User: The target is an ASCH domain-containing protein from Lactobacillales: MNQVEFYIKKFKNEHPEYTNKDIQAFAFGGGEAMASELARLVVMGEKCGTTSLYQLYKLENVEIPEVDDMSVVLDGRGNPTSIIKNTVVEVLKFKDITEHHARTEGEGDKTLDYWRNAHITFFTEAYKGRQDIKFDWESLVVFETFKVIYE

The starting design is a 90-residue minibinder: MTIQEKVKKLSSELNKDPEKYKKYKEEIRKMPKEDVKALLEELEKEGYNVFDFDIDETVDLIYSEDEEENTEEQRFLAKFYIALLVLLLL

Here is the predicted structure of the unmutated complex.
């Protein structure tokens, strides 16, 4: 049993109402240092949201995240740090992200300007060279709001 | 520090410091407008076109004296690309 599997089993033993819940693991961000920092912000209660490009779900032929989806948040070394549960899922235009969304996502100085800088630079670097991925102010993003339910 | 992290940091600083933004904008504006446009076109050619921005609009924003008529999105674009140009040129 690997470390993540053990963590999920421990959680389900303590919370048997989730015995049959599918819980997937992931790390935030684009590298070891960022993933560890973002995982820490989640545990601290500073980061309560995340943003992804809607088009990627269509390109990958997968469904967007839903309310009540649960995930293990990994740090940059693959260690489980918390379990989060989605409370709100919104699909909206990049330009329609608000100051409230930026505060909810909880990164940097929590301003909308920082949020835009972070996401333009992150998506540009992550998908550079993908001819099938472009986005602009009108493009749809998926904004997930979540809470920590287990540490 | 990656270029992504440097752009985020500098752009955030320019958002908080209007005098620093003005100073960097003036430094960039010392270049001919066409040279700045050519640099932005080269970035697009190198695969930095994931965010689909209007190069002509962005150049016009950088060289415009009338910032108060800009939309919030236009002001963001100007700051973002000033930060990127400073990191590449200065």
């Amino acid at each position: 049993m690997n470390q993540v599997e053990f963590y999920i089993k421990k959680f389900k033993n303590e919370h048997p109402e989730y015995t049959n819940k599918d819980i997937q693991a992931f790390a935030f961000g684009g590298g070891e240092a960022m993933a560890s920092e973002l995982a820490r912000l989640v545990v601290m209660g500073e980061k309560c949201g995340t943003t992804s490009l809607y088009q990627l779900y269509k390109l990958e032929n997968v469904e967007i995240p839903e309310v009540d989806d649960m995930s293990v948040v990994l740090d940059g070394r693959g260690n489980p740090t918390s379990i989060i549960k989605n409370t709100v899922v919104e699909v909206l235009k990049f330009k329609d992200i608000t100051e409230h969304h930026a505060r909810t996502e909880g990164e940097g100085d929590k301003t909308l300007d920082y949020w835009r800088n972070a996401h333009i630079t992150f998506f540009t670097e992550a998908y550079k060279g993908r001819q099938d991925i472009k986005f602009d102010w009108e493009s749809l993003v998926v904004f997930e709001t979540f809470k920590v339910i287990y540490e | 520090m990656t270029i992504q992290e440097k752009v985020k940091k500098l752009s955030s600083e320019l958002n908080k410091d209007p005098e620093k933004y003005k100073k960097y904008k003036e430094e960039i504006r010392k270049m001919p407008k066409e040279d700045v446009k050519a640099l932005l076109e080269e970035l697009e050619k190198e695969g930095y076109n994931v965010f689909d921005f209007d190069i002509d609009e962005t150049v016009d924003l950088i060289y415009s004296e009338d910032e108060e008529e800009n939309t919030e999105e236009q002001r963001f674009l100007a700051k973002f690309y000033i930060a990127l140009l400073v990191l590449l040129l200065l």

How does it sit?

Reply: The structures and every shift in binding described here are computed, with no measurement to confirm them. Residues mentioned with numbers above 90 are the target's, and the rest are the binder's.

Binder helix 1 lies along the target helix spanning Asp113 to Glu125. A binder loop sets Val50 and Phe51 against target Phe135, with backbone hydrogen bonds from Val50 and Asp52. From helix 5, Phe76, Leu77 and Phe80 together cover target Ile120 and Trp137.

User: What do Gln4Ala and Ser12Thr do?

Reply: This mutant scores above the start and becomes the incumbent. In helix 1, Ala4 keeps the contact with target Glu125 and adds Thr121. Where Ser12 only grazes Asn117, Thr12 hydrogen-bonds to it and rests against Tyr114, which binder Lys8 now also touches. The helix seems to fit more closely, though either substitution could be responsible.

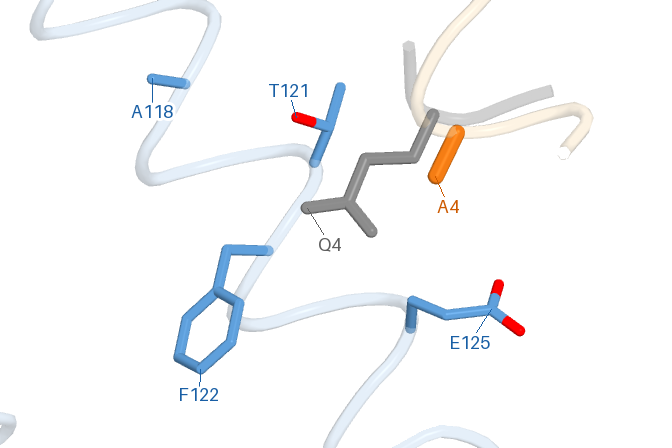
Gln4Ala, with the old side chain gray, the new one orange, and target Thr121, Phe122 and Glu125 blue. In every panel, a dashed line is a polar contact in that particular model; the description keeps to bonds found in a majority of the models.

User: And Thr12Lys with Asn15Gly?

Reply: The pair scores far below the incumbent. Thr12 normally meets target Tyr114 and Asn117, and Asn15 meets Asp113, but the mutant cannot be placed reliably. Lysine may fit poorly, or glycine may loosen helix 1.

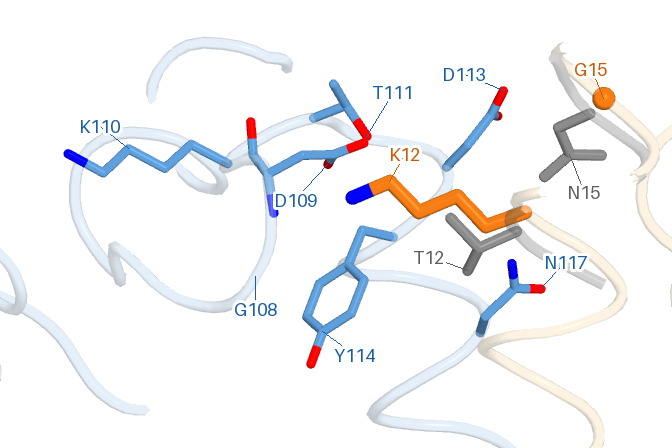
Thr12Lys and Asn15Gly overlaid on the earlier pose, near target Asp113, Tyr114 and Asn117.

User: What about Val7Ala with Phe76Leu?

Reply: They are predicted to weaken binding greatly, and no dependable pose emerges. Both shrink a packing side chain, Val7 against target Thr121 and Phe76 against Arg116, Asn117, Ile120 and Trp137. Lost nonpolar surface is a plausible cause.

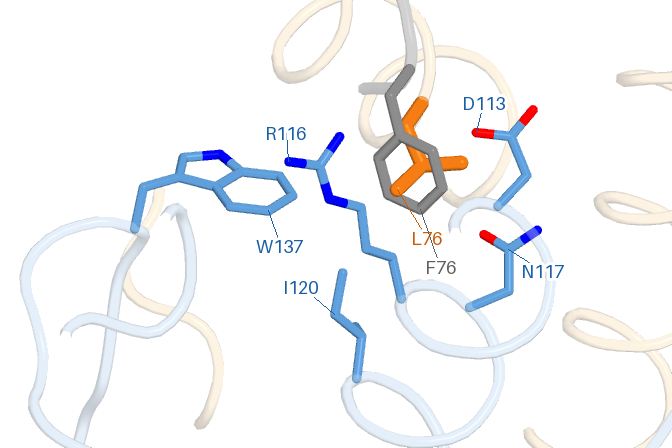
Phe76Leu beside target Arg116, Ile120 and Trp137.

User: How does Asn49Gln fare?

Reply: It scores far below the incumbent, with its placement uncertain. In the loop, Asn49 only brushes target Gln131 and Lys134, so the contacts do not explain this.

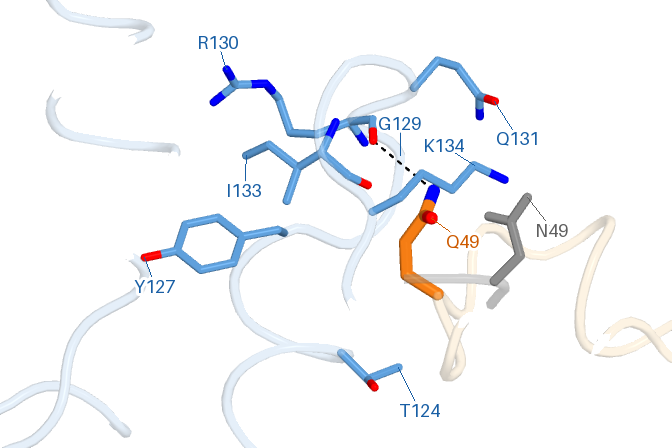
Asn49Gln near target Gln131 and Lys134.

User: And Leu77Met?

Reply: This substitution is predicted to strengthen binding and is carried forward. Both side chains lie against target Trp137, while binder Lys8 gains a hydrogen bond to Tyr114. Flexible, unbranched methionine may adapt better to the tryptophan ring.

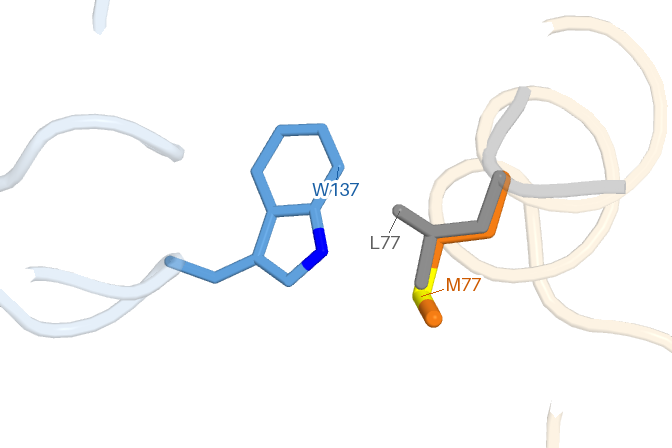
Leu77Met beside target Trp137.

User: What happens with Phe51Tyr and Phe80Met?

Reply: The mutant scores far below the new incumbent and has no reliable pose. Phe51 normally sits among target Phe94, Ile120, Phe135 and Trp137, where an added hydroxyl may be hard to bury. Removing the Phe80 ring from Ile120 and Thr121 could also matter.

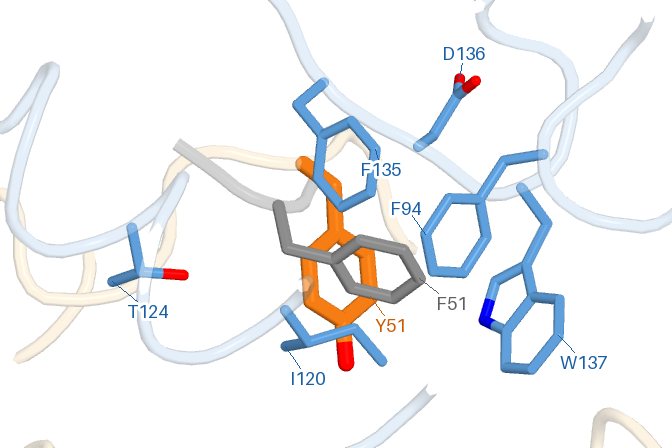
Phe51Tyr among target Phe94, Ile120, Phe135 and Trp137.

User: And Gly47Ala with Val50Ile?

Reply: Binding is predicted to weaken sharply. Ile50 keeps valine's contacts and adds target Phe123 and Ile133, but Ala47 lacks glycine's backbone hydrogen bond to Gly129, and binder Tyr48 leaves Lys128. Extra bulk at either position may distort the loop.

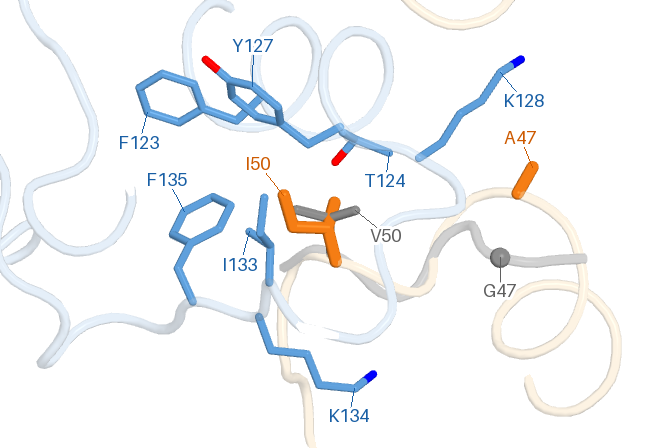
Val50Ile and Gly47Ala near target Phe123, Lys128 and Phe135.

User: What about Lys8Val with Ser11Ala?

Reply: This mutant scores far above the incumbent and replaces it. Val8 gives up lysine's hydrogen bond to target Tyr114, still touches Tyr114, Asn117 and Ala118, and adds Thr121 and Phe122. Ala11 packs against Asn117 in place of serine's hydrogen bond, while binder Asn15 gains a bond to that residue. Ala4 and Glu5 also reach Phe122.

Compact nonpolar side chains probably seat helix 1 more snugly, outweighing losses such as the salt bridge from binder Glu72 to Arg116. Neither substitution can be credited alone.

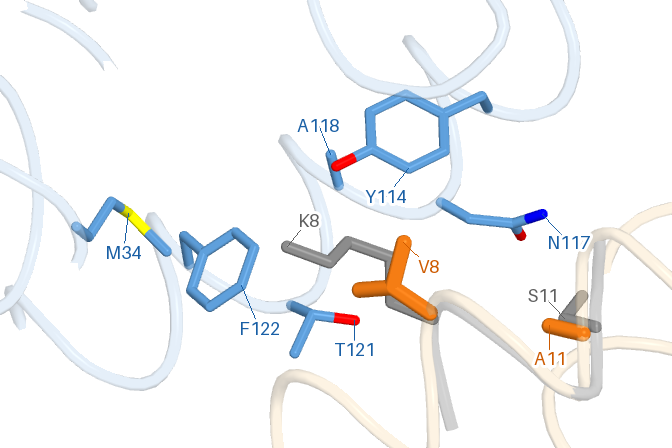
Lys8Val and Ser11Ala facing target Tyr114, Asn117, Thr121 and Phe122.

User: How do Asn49Ser and Phe76Met compare?

Reply: They score far below that incumbent. Ser49 gains a backbone hydrogen bond with target Lys134, and Met76 trades phenylalanine's Asp113 contact for Ile120. Binder Asn15 and Tyr48 lose hydrogen bonds. The missing ring or an altered loop could be the cause.

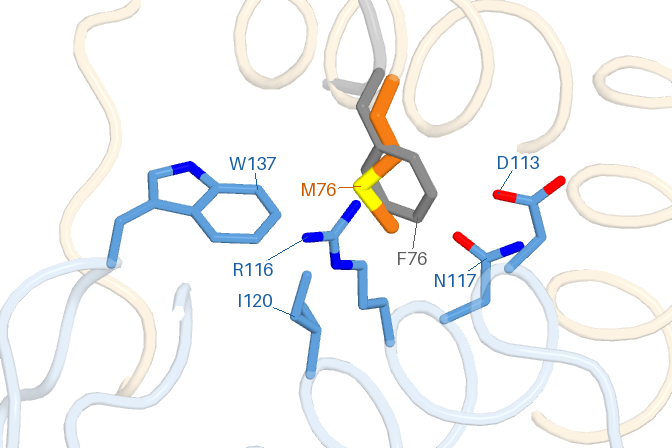
Phe76Met near target Asp113, Ile120 and Trp137.

User: And Val8Met with Lys16Tyr?

Reply: Together they are predicted to weaken binding substantially. Met8 loses valine's contacts with target Thr121 and Phe122, and Tyr16 replaces a salt bridge to Asp109 with a hydrogen bond. Poorer shape matching and lost charge pairing may both contribute.

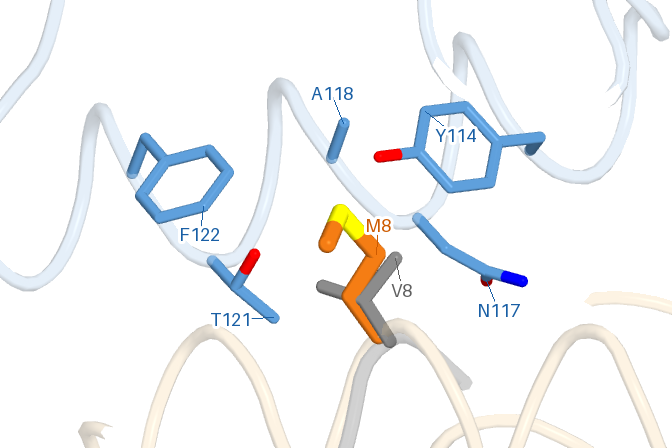
Val8Met facing target Tyr114, Thr121 and Phe122.

User: What do Glu73Asp and Phe76Leu do?

Reply: The mutant scores far below the incumbent, with no trustworthy placement. Both original residues touch target Trp137, so shortening them may undermine the packing of helix 5. Phe76Leu again has a partner, leaving its own share unknown.

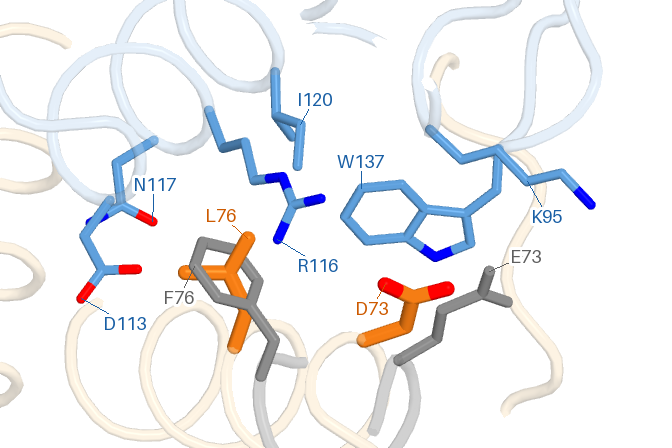
Phe76Leu and Glu73Asp near target Arg116 and Trp137.

User: And Ala4Lys with Tyr48Trp?

Reply: These are predicted to weaken binding. Lys4 adds a contact with target Thr121, and Trp48 exchanges Lys128 for Thr121. Binder Glu5 and Val8 lose Phe122, and Gly47 loses its backbone bond to Gly129, suggesting that the larger side chains displace their neighbours.

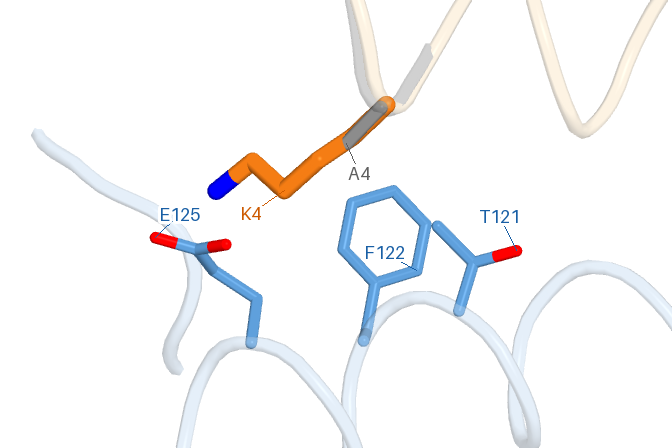
Ala4Lys beside target Thr121, Phe122 and Glu125.

User: What about Tyr48Phe?

Reply: It scores about level with the incumbent, which keeps its tyrosine. The ring still lies against target Thr124 and Lys128 without the hydrogen bond to Lys128, so the hydroxyl appears dispensable.

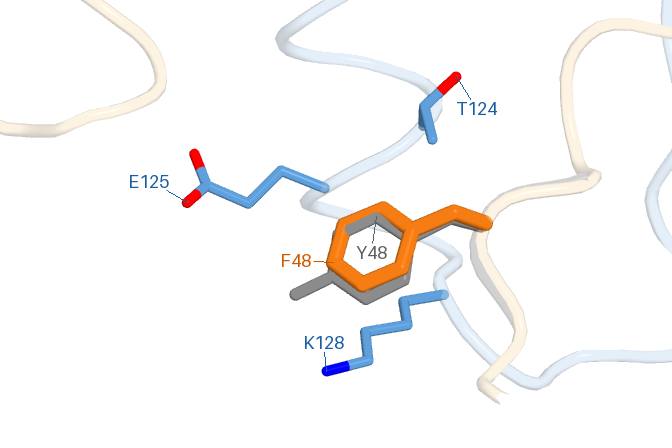
Tyr48Phe beside target Thr124 and Lys128.

User: And Tyr48Gln with Phe80Ser?

Reply: Predicted binding weakens greatly, and the binder adopts a different pose. Gln48 leaves target Thr124 and Lys128 and finds no lasting partner, while Ser80 swaps packing against Ile120 for a hydrogen bond to Thr121. Polar groups seem a poor replacement for one or both rings.

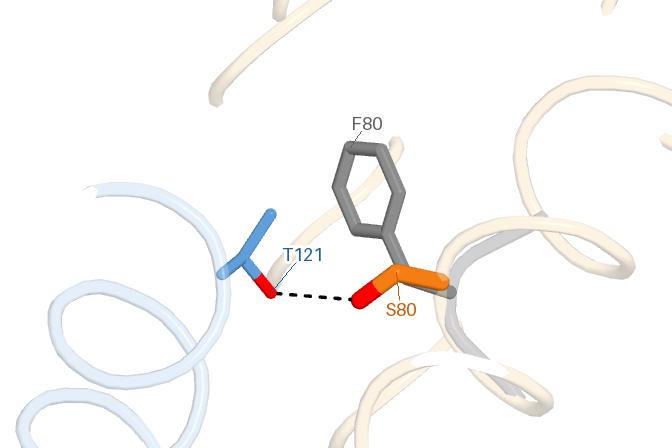
Phe80Ser near target Thr121, with the old binder overlaid on the new pose.

User: How does Phe51Ile fare?

Reply: It scores below the incumbent. Ile51 retains phenylalanine's partners and adds target Phe94, but binder Val50 loses its Tyr127 contact and its backbone bond to Phe135. The branched side chain may shift the loop out of alignment.

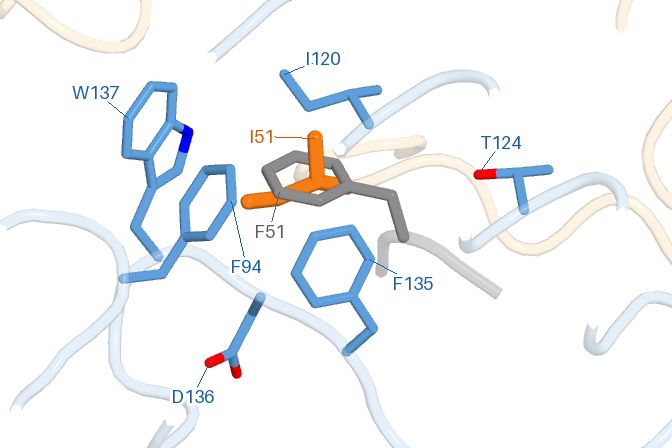
Phe51Ile among target Phe94, Phe135 and Trp137.

User: And Thr12Glu with Phe51Ser?

Reply: This pair is predicted to weaken binding severely, leaving the pose unresolved. Serine probably cannot fill the space Phe51 occupies between target Ile120, Phe135 and Trp137. Glutamate also brings a charge to where Thr12 meets Tyr114 and Asn117.

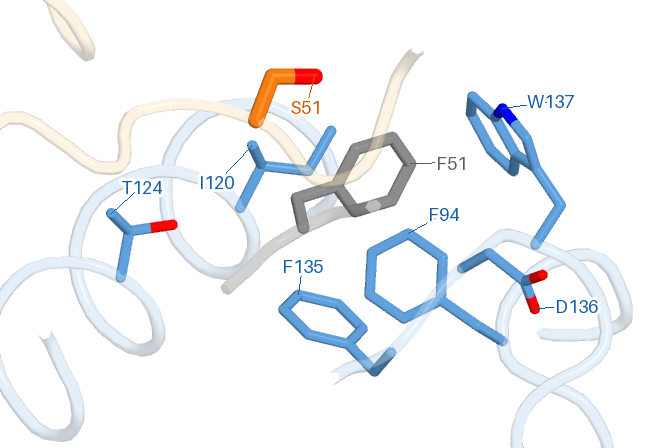
Phe51Ser overlaid on the earlier pose, near target Ile120, Phe135 and Trp137.

User: What does Phe76Tyr do?

Reply: It scores far below the incumbent. Tyr76 gains hydrogen bonds to the backbone and side chain of target Asp113 and keeps Arg116 and Trp137, but loses Asn117. Accommodating the hydroxyl may move the ring and cost more than those bonds return.

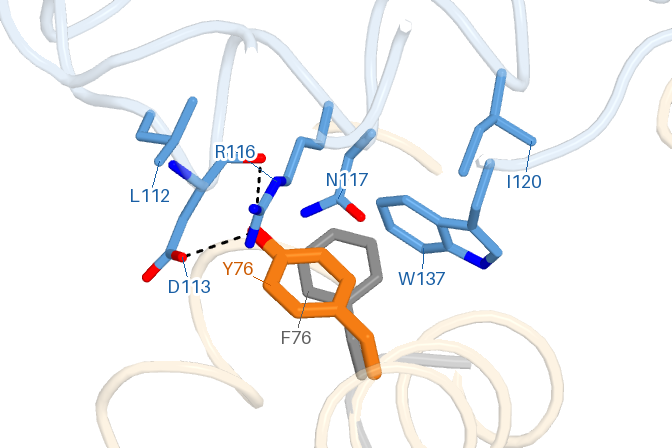
Phe76Tyr beside target Asp113, Arg116, Asn117 and Trp137.

User: Which design is best overall?

Reply: The one carrying Gln4Ala, Lys8Val, Ser11Ala, Ser12Thr and Leu77Met scores far above the start, with a confidently predicted interface: MTIAEKVVKLATELNKDPEKYKKYKEEIRKMPKEDVKALLEELEKEGYNVFDFDIDETVDLIYSEDEEENTEEQRFMAKFYIALLVLLLL

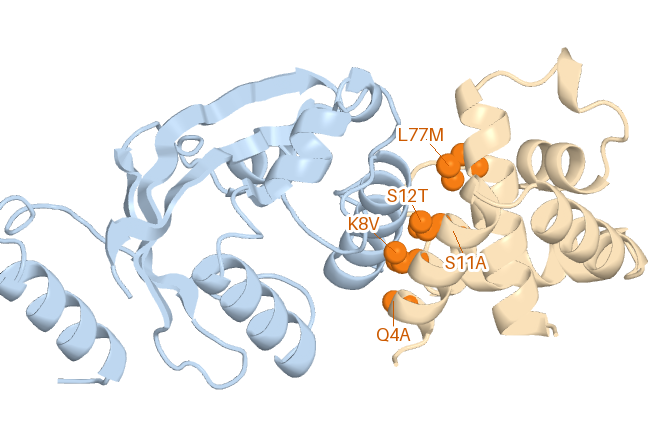
The final complex, with the target pale blue, the binder pale orange, and side chains that differ from the start as orange spheres.

User: What does this target want from a binder?

Reply: On helix 1, the predictions favor compact side chains, namely Ala4, Val8, Ala11 and Thr12, along the target helix bearing Tyr114, Asn117 and Phe122. Thr12 and Asn15 supply hydrogen bonds to Asn117, and Lys16 pairs with Asp109.

In the loop, they favor Gly47, Val50 and Asp52 keeping their backbone bonds to target Gly129 and Phe135, with tyrosine or phenylalanine at 48 and phenylalanine at 51. On helix 5, they favor nonpolar Phe76, Met77 and Phe80 over the patch formed by Ile120 and Trp137.

They disfavor tyrosine at 76, isoleucine at 51 and glutamine at 49. Less certainly, because those substitutions come in pairs, they disfavor more bulk at 4, 8, 47 or 50 and small or polar replacements for the interface rings. An added contact or hydrogen bond seems of little value when it disturbs the surrounding fit.